# Mutating an antibody Fv against an Aureimonas DUF3253 protein

The target is a DUF3253 domain-containing protein from Aureimonas.

Target sequence: MSKDIRDRIISMVEERAERPVDPAEIARSLVGSDEKQWRLLMTPIRREAIKLAEKGRVVLLRKGRQIDPADLRGVYRISSAAAAGAGKSASVLPVNQ

Starting Fv, numbered sequentially along each chain: VH: DVQLQESGPSLVKPSQTLSLTCSVTGDSITSGSWSWIRKFPGNRLEYMGYVDDDGDAYYNPSLKSRISITRDTSKNQYYLDLNSVTTEDTATYYCANRSGKYWGQGTLVTVSA VL: DIVLTQSPATLSVTPGNSVSLSCRASQSVDEFVHWYQQKSHESPRLLIKATDVLQSGIPSRFSGSGSGTDFTLSINSVETEDFGMYFCQQTVTDIYTFGGGTKLEIK

Predicted starting complex, target first:
């Protein structure tokens, strides 16, 4: 499960290029649209996202800004690390879902 | 580069309030979370608490009734207040960002009559 | 509270030899253990985040491993500048906790 989550995070952020990914989108992609099922993945997804961010594989966004994983609170989005290397500000415009 | 520096008294009497300031340069304190950590004689480290990017503070339960962490974004400073100190509060006090990448140099505070 | 137990309390080593420092957690902390070095009269210095992520500017002779409850900091070919205190820290809980430290000293 952890490897599946990790691989899905990476593939989805790379597919989106510069558009951030909502963790709930990742959860639904793994187990479908049943809210009782995909909500169970929100904590595991958060943990894997933090690990990937510590390794420099993704960036975490809060309030439209890149944050240190240690500053993560509440609602967040995930984006590719390529954006972090290209700009001083990693803010990305929200995408309608 | 981000730099942090503690300032405040080095001697505080029992029952008084210990008040320290952390001055941050090189980044805005609204961009992250900022911690207070202390080191007791005998090399034991204790995480005291932090203030987040919204200005909300979170405290070690062992200190909850005595501790306050606040900030002043216009001065780019954040503060520690520790009430009703005893000699057991004698320690070196550090400010640090929450990730632990940046630390102040530390200030020794002695609590003594 | 999550208690981190570091062992040994003191480790004497001849420069050039390799060592391993242990940190055990009272309950699972996943991979969220971090390692700091503190030399006399200095502030703590972050060496490793999240078990095995070496921080910028830290020599490659430092490495970390472990998961769950058992974690190790390894130093290949200890140099004289490496002597001092080493602390592990967990960040699973909102209020972090530190281990009691290991003193690395010259044999």
């Amino acid at each position: 499960m952890s490897k599946d989550i990790r691989d899905r995070i990476i593939s989805m952020v790379e597919e989106r290029a510069e558009r951030p990914v909502d963790p709930a989108e990742i959860a639904r992609s793994l187990v479908g649209s049943d809210e009782k099922q995909w909500r169970l993945l929100m904590t595991p997804i958060r943990r894997e996202a933090i690990k990937l961010a510590e390794k420099g594989r993704v960036v975490l966004l809060r309030k439209g800004r890149q944050i240190d994983p240690a500053d993560l609170r509440g609602v967040y989005r995930i984006s590719s690390a390529a954006a972090a290397g290209a700009g001083k500000s990693a803010s990305v415009l929200p995408v309608n879902q | 580069d981000v730099q942090l520096q503690e300032s405040g008294p080095s001697l505080v009497k029992p029952s008084q309030t210990l008040s320290l300031t952390c001055s941050v340069t090189g980044d805005s304190i609204t961009s992250g979370s900022w911690s207070w950590i202390r080191k007791f004689p005998g090399n034991r480290l204790e995480y005291m608490g932090y203030v987040d990017d919204d200005g909300d503070a979170y405290y070690n339960p062992s200190l909850k009734s005595r501790i306050s962490i606040t900030r002043d974004t216009s001065k780019n400073q954040y503060y520690l207040d520790l009430n009703s100190v005893t000699t057991e509060d004698t320690a070196t006090y550090y400010c640090a960002n929450r990730s632990g990448k940046y630390w102040g140099q530390g200030t020794l505070v002695t609590v003594s009559a | 509270d999550i208690v981190l137990t570091q062992s040994p309390a003191t480790l004497s080593v001849t420069p050039g030899n390799s060592v391993s420092l242990s940190c055990r957690a009272s309950q699972s902390v996943d991979e969220f253990v971090h390692w700091y070095q503190q030399k006399s009269h200095e502030s703590p210095r972050l060496l490793i985040k999240a078990t095995d992520v070496l921080q910028s500017g830290i020599p490659s002779r430092f490495s970390g491993s472990g998961s769950g409850t058992d974690f190790t900091l390894s130093i290949n070919s200890v140099e004289t500048e490496d002597f001092g205190m080493y602390f592990c820290q967990q960040t699973v809980t909102d209020i972090y906790t530190f281990g009691g430290g290991t003193k690395l000293e010259i044999k």

All structures and binding outcomes here are predictions, with no experimental measurements behind them.

## Light-chain F32N

Q: Light-chain Phe32, in CDR-L1, rests against Arg47, Ile50 and Lys51 on a target helix. What happens with asparagine there?

A: Computed binding goes down sharply, and the variant has no reliable placement on the target. A small polar amide probably cannot replace the ring's broad nonpolar surface. The starting design stays.

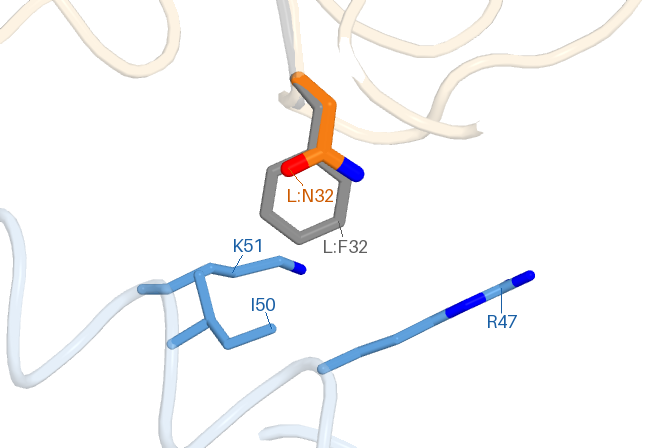
Light-chain F32N is overlaid on the earlier pose near target Arg47, Ile50 and Lys51, with the old side chain gray, the new one orange and target residues blue. In every panel, a dashed line is a polar contact in that particular model; a bond that most other predictions lack is treated as absent in the text.

## Heavy-chain Y58D

Q: Heavy-chain Tyr58, in CDR-H2, only grazes target Arg73. How does aspartate fare?

A: It is predicted to impair binding severely, leaving the complex poorly defined. Although its charge complements arginine, aspartate may be too short to reach, or the ring may support neighbouring binder residues.

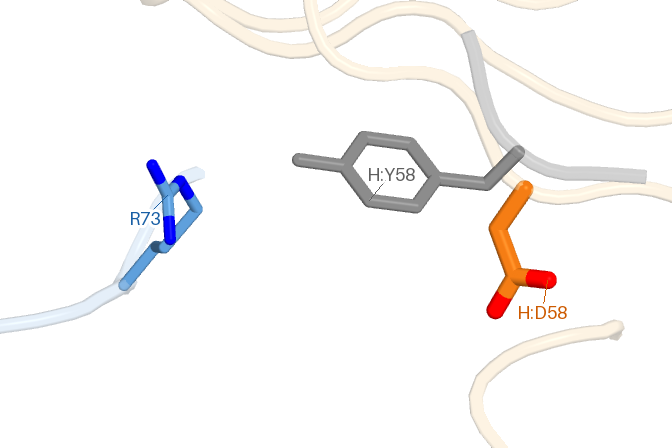
Heavy-chain Y58D is shown beside target Arg73.

## Light-chain D94K

Q: Light-chain Asp94, in CDR-L3, forms a salt bridge with target Arg73. What if lysine reverses the charge?

A: Computed binding falls steeply, and no dependable pose emerges. The likely cause is that an attractive pair gives way to two positive charges that repel each other.

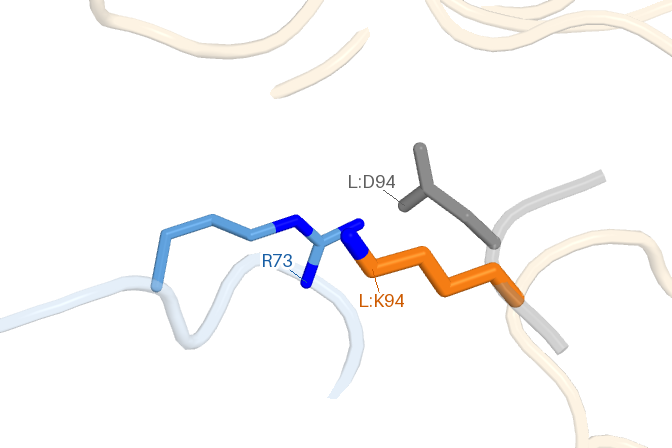
Light-chain D94K appears with target Arg73.

## Heavy-chain Y58M

Q: What does methionine do in place of heavy-chain Tyr58, at the edge of target Arg73?

A: This mutation is predicted to impair binding greatly, with the docking left uncertain. Neither an acid nor a flexible hydrophobic chain substitutes for tyrosine, suggesting that its shape matters more than its faint contact can explain.

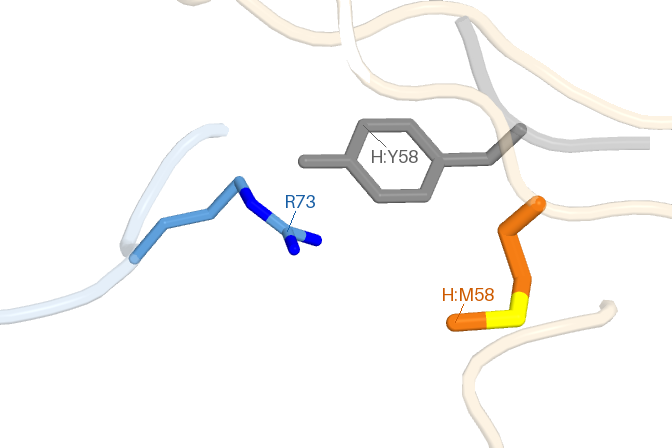
Heavy-chain Y58M is drawn next to target Arg73.

## Heavy-chain T30Q/G32I

Q: In CDR-H1, heavy-chain Thr30 brushes target Arg65, and heavy-chain Gly32 brushes target Asp71. What comes of glutamine and isoleucine, respectively?

A: Computed binding goes down. Heavy-chain Ile32 packs against target Asp71, while heavy-chain Gln30 finds no lasting partner. Covering a carboxylate with a nonpolar group may be costly, but either mutation could be responsible.

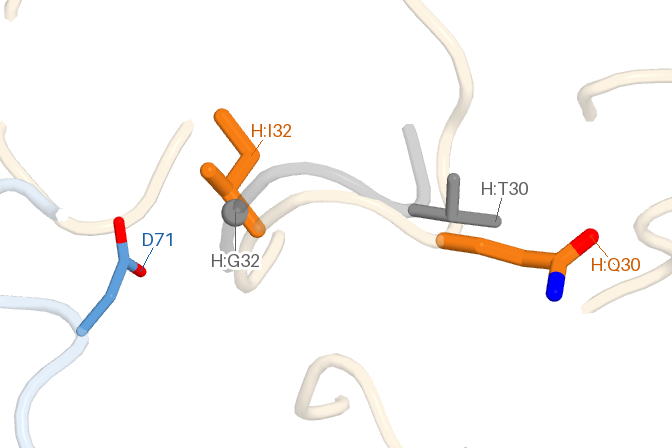
Heavy-chain T30Q/G32I is shown with target Asp71.

## Heavy-chain S31D / light-chain D94Y

Q: Heavy-chain Ser31, in CDR-H1, lightly contacts target Arg65 and Asp71, while light-chain Asp94 pairs with target Arg73. What if they become aspartate and tyrosine?

A: The pair is predicted to impair binding heavily, and the Fv has no settled position. Tyrosine cannot keep the salt bridge, and the new acid may repel target Asp71. Their effects cannot be separated here.

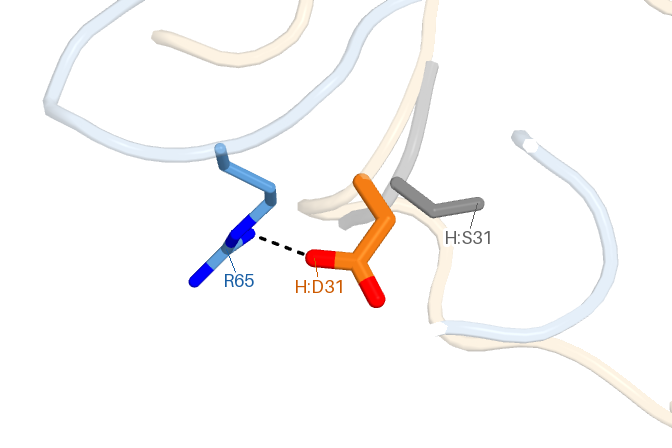
Heavy-chain S31D appears near target Arg65.

## Light-chain V53I

Q: Light-chain Val53, in CDR-L2, lies against target Glu54. What does isoleucine's extra carbon do?

A: Computed binding drops. Isoleucine touches both Glu54 and Lys55 of the target, but light-chain Lys49 stops packing against the former and light-chain Asp52 loses its salt bridge to the latter. The added bulk seems to displace useful neighbours.

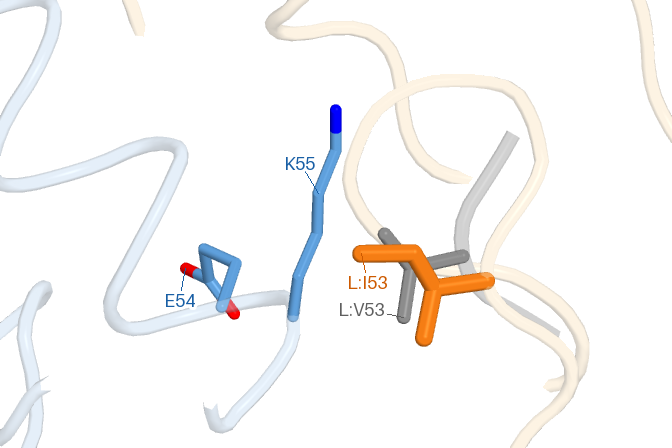
Light-chain V53I is drawn with target Glu54 and Lys55.

## Heavy-chain S33K

Q: Heavy-chain Ser33, in CDR-H1, hydrogen-bonds to target Asp71 through both backbone and side chain. How does lysine compare?

A: Computed binding goes far down, with no trustworthy arrangement of the complex. Lysine could in principle pair with the aspartate, but it removes the hydroxyl and probably brings positive charge too near target Arg73.

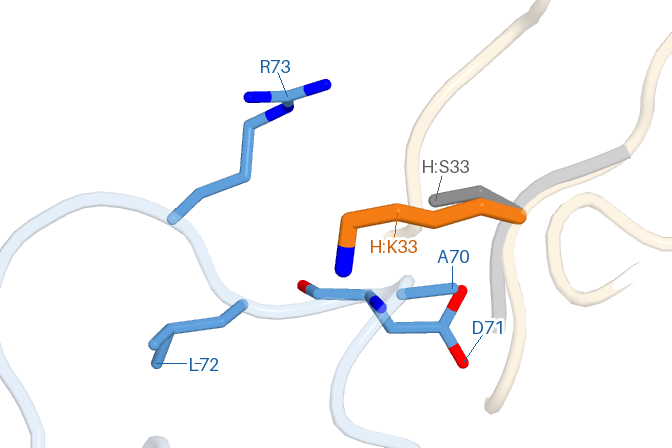
Heavy-chain S33K is overlaid on the earlier pose beside target Ala70, Asp71, Leu72 and Arg73.

## Heavy-chain S33R / light-chain F32L

Q: Heavy-chain Ser33 bonds to target Asp71, and light-chain Phe32 covers target Arg47, Ile50 and Lys51. What follows when they become arginine and leucine?

A: Together they are predicted to impair binding severely, and no clear pose remains. Arginine may be repelled by target Arg73, and leucine may cover too little of the helix, though neither mutation is tested alone.

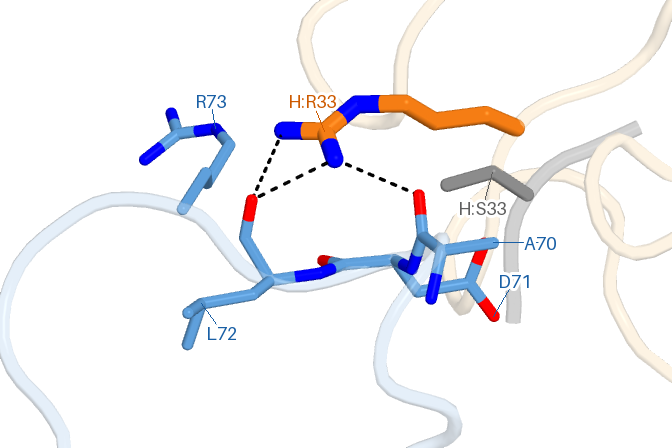
Heavy-chain S33R is shown with target Ala70, Asp71, Leu72 and Arg73.

## Light-chain F32Q

Q: How does glutamine serve where light-chain Phe32 meets target Arg47, Ile50 and Lys51?

A: Computed binding goes down by a wide margin, and the variant cannot be placed with confidence. Glutamine is longer than asparagine but presumably still lacks the flat, nonpolar face that suits this patch. The starting design remains the best design so far.

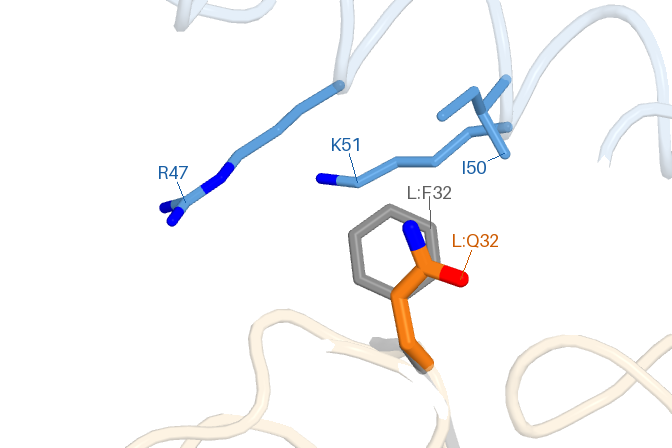
Light-chain F32Q is superimposed on the earlier pose with target Arg47, Ile50 and Lys51.

## Heavy-chain G32R

Q: Heavy-chain Gly32 makes only glancing contact with target Asp71. What happens when it becomes arginine?

A: The mutation is predicted to improve binding, and this variant becomes the best design so far. The arginine forms a salt bridge with target Asp68. A long, positive side chain plausibly suits this acidic loop, offering a charge pairing that neither glycine nor isoleucine can.

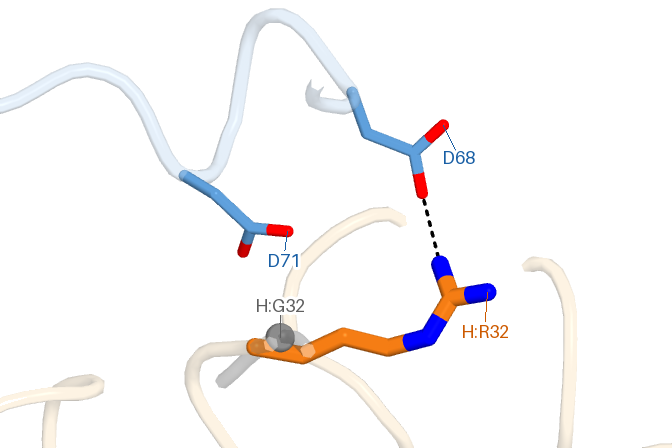
Heavy-chain G32R appears with target Asp68 and Asp71.

## Heavy-chain S31E / light-chain V53K

Q: Heavy-chain Ser31 skims target Arg65 and Asp71, and light-chain Val53 now rests on target Glu54 and Lys55. What do glutamate and lysine do in their places?

A: Computed binding falls a long way, leaving the pose unresolved. Each new charge may meet a like charge on the target, Asp71 for glutamate and Lys51 or Lys55 for lysine. Which matters more is unknown.

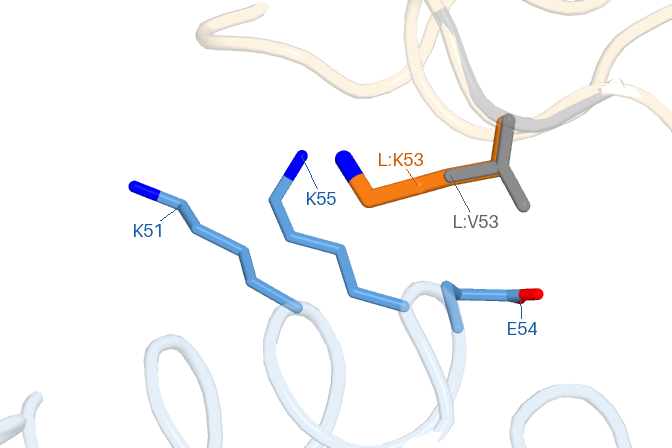
Light-chain V53K is overlaid on the earlier pose near target Lys51, Glu54 and Lys55.

## Heavy-chain S99M

Q: Heavy-chain Ser99, in CDR-H3, sits against target Asp68 and hydrogen-bonds to it. What is the effect of methionine?

A: It is predicted to impair binding strongly, with no reliable complex to inspect. Methionine lacks the hydroxyl and probably crowds a spot better suited to a small polar residue.

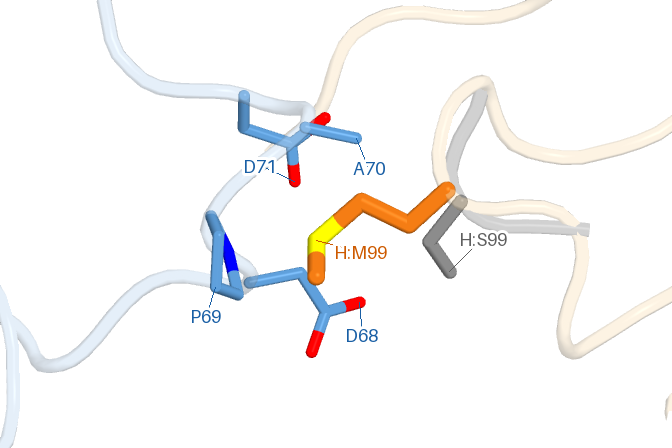
Heavy-chain S99M is set onto the earlier pose beside target Asp68, Pro69, Ala70 and Asp71.

## Light-chain D30S

Q: Light-chain Asp30, in CDR-L1, makes a salt bridge with target Lys51. What if serine takes over?

A: Computed binding goes down markedly, and the docking becomes uncertain. So large a loss with another small polar residue suggests that the negative charge itself matters beside this lysine.

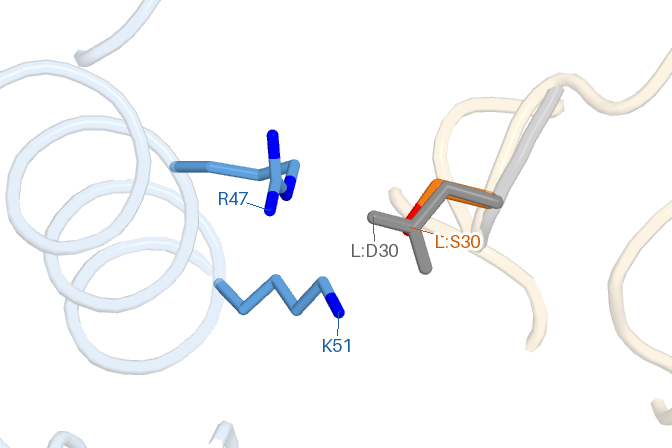
Light-chain D30S is superimposed on the earlier pose near target Arg47 and Lys51.

## Light-chain K49Y

Q: Light-chain Lys49, a framework residue, packs against target Glu54 and forms a salt bridge with it. How does tyrosine fare?

A: It is predicted to impair binding greatly. Tyrosine still touches target Glu54, but the salt bridge is gone. Light-chain Phe32 gains contact with that glutamate, light-chain Ala50 gains a backbone hydrogen bond to target Lys55, and light-chain Asp30 replaces its neighbour Glu31 in packing against target Lys51. These adjustments apparently cannot repay the lost charge pair.

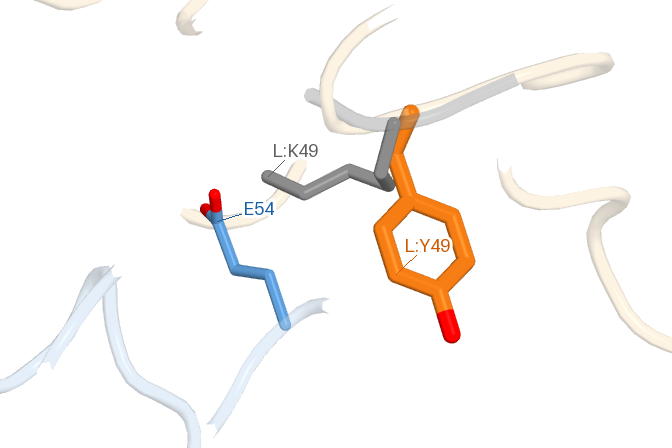
Light-chain K49Y is shown with target Glu54.

## Light-chain F32Q on the heavy-chain G32R background

Q: Light-chain Phe32 still covers target Arg47, Ile50 and Lys51. What does glutamine do now that heavy-chain Arg32 is present?

A: Computed binding goes down, though less steeply than before. A pose survives, with glutamine just grazing target Ile50, Lys51 and Glu54. Heavy-chain Tyr50 and light-chain Ala50 gain hydrogen bonds to target Arg73 and Lys55, and packing against target Lys51 passes from light-chain Glu31 to Asp30. Losing the ring's surface again seems to be the cost, and phenylalanine stays.

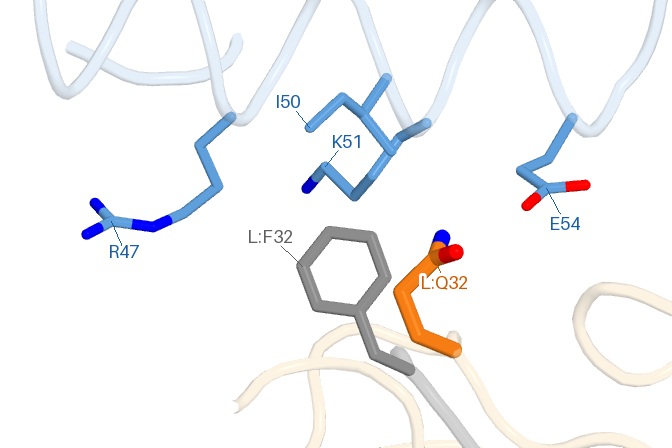
Light-chain F32Q appears with target Arg47, Ile50, Lys51 and Glu54.

## Heavy-chain D56G

Q: Heavy-chain Asp56, in CDR-H2, has no persistent contact with the target. What comes of changing it to glycine?

A: Computed binding goes up, and the mutation joins heavy-chain G32R in the best design so far. Glycine has no lasting partner either, so contacts do not explain the gain. It may ease the loop's turn or reduce repulsion among nearby binder aspartates.

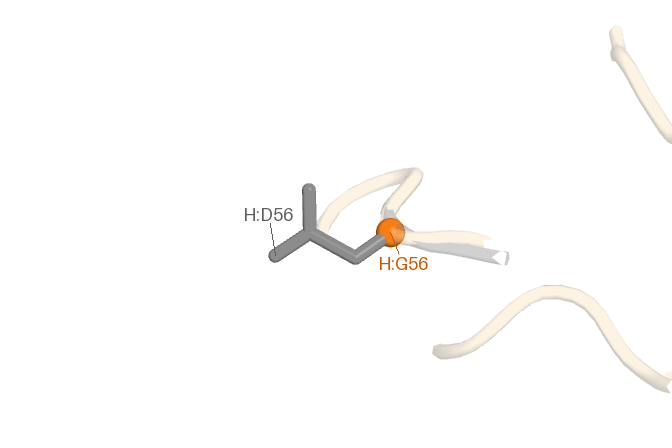
Heavy-chain D56G is shown with no target residue near enough to draw.

## Heavy-chain S33F / light-chain V92L

Q: Heavy-chain Ser33 now holds target Asp71 by a backbone hydrogen bond alone, and light-chain Val92, in CDR-L3, has no regular target contact. What do phenylalanine and leucine do there?

A: The pair is predicted to improve binding and is kept. Heavy-chain Phe33 retains the backbone bond and lies against target Asp71 and Arg73, while light-chain Leu92 reaches target Arg47. Heavy-chain Tyr50 gains packing against target Arg73, whereas heavy-chain Asp52 loses its packing and salt bridge there. The added nonpolar contact probably outweighs that loss, but neither mutation can be credited alone.

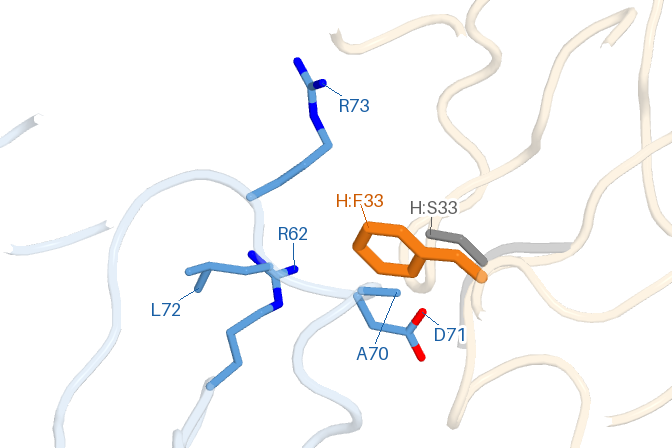
Heavy-chain S33F is drawn with target Arg62, Ala70, Asp71, Leu72 and Arg73.

## Heavy-chain G32R/S33F/D56G with light-chain V92L

These mutations make up the best design overall, whose computed binding is far above that of the start.

Final sequence: VH: DVQLQESGPSLVKPSQTLSLTCSVTGDSITSRFWSWIRKFPGNRLEYMGYVDDDGGAYYNPSLKSRISITRDTSKNQYYLDLNSVTTEDTATYYCANRSGKYWGQGTLVTVSA VL: DIVLTQSPATLSVTPGNSVSLSCRASQSVDEFVHWYQQKSHESPRLLIKATDVLQSGIPSRFSGSGSGTDFTLSINSVETEDFGMYFCQQTLTDIYTFGGGTKLEIK

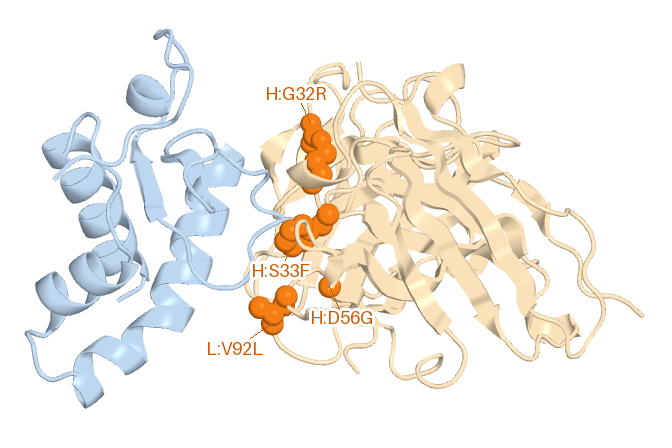
The whole final complex shows the target in pale blue and the binder in pale orange, with side chains that differ from the start as orange spheres.

Along the target helix, the predictions favor an aromatic ring surrounded by complementary charges. Light-chain Phe32 covers target Arg47, Ile50 and Lys51, with light-chain Leu92 adding nonpolar contact nearby. Light-chain Asp30, Lys49 and Asp52 pair with target Lys51, Glu54 and Lys55, respectively, and compact valine suits light-chain position 53.

At the target's basic residues beyond the helix, they favor acids and aromatic rings. Heavy-chain Asp53 and Asp54 pair with target Arg62 and Lys63. Target Arg73 takes a salt bridge from light-chain Asp94 and packing from heavy-chain Phe33, Tyr50 and Tyr58.

The acidic loop suits hydrogen-bond donors: heavy-chain Ser99 for target Asp68, and heavy-chain Arg98 for the backbone of target Ala70. Arginine is favored at heavy-chain position 32, although its salt bridge is not among the final modelled contacts, and glycine at heavy-chain position 56 appears to help indirectly.

The predictions argue against removing the charges at light-chain positions 30, 49 and 94, or the rings at light-chain position 32 and heavy-chain position 58. They also disfavor positive charge at heavy-chain position 33, and extra bulk at heavy-chain position 99 or light-chain position 53.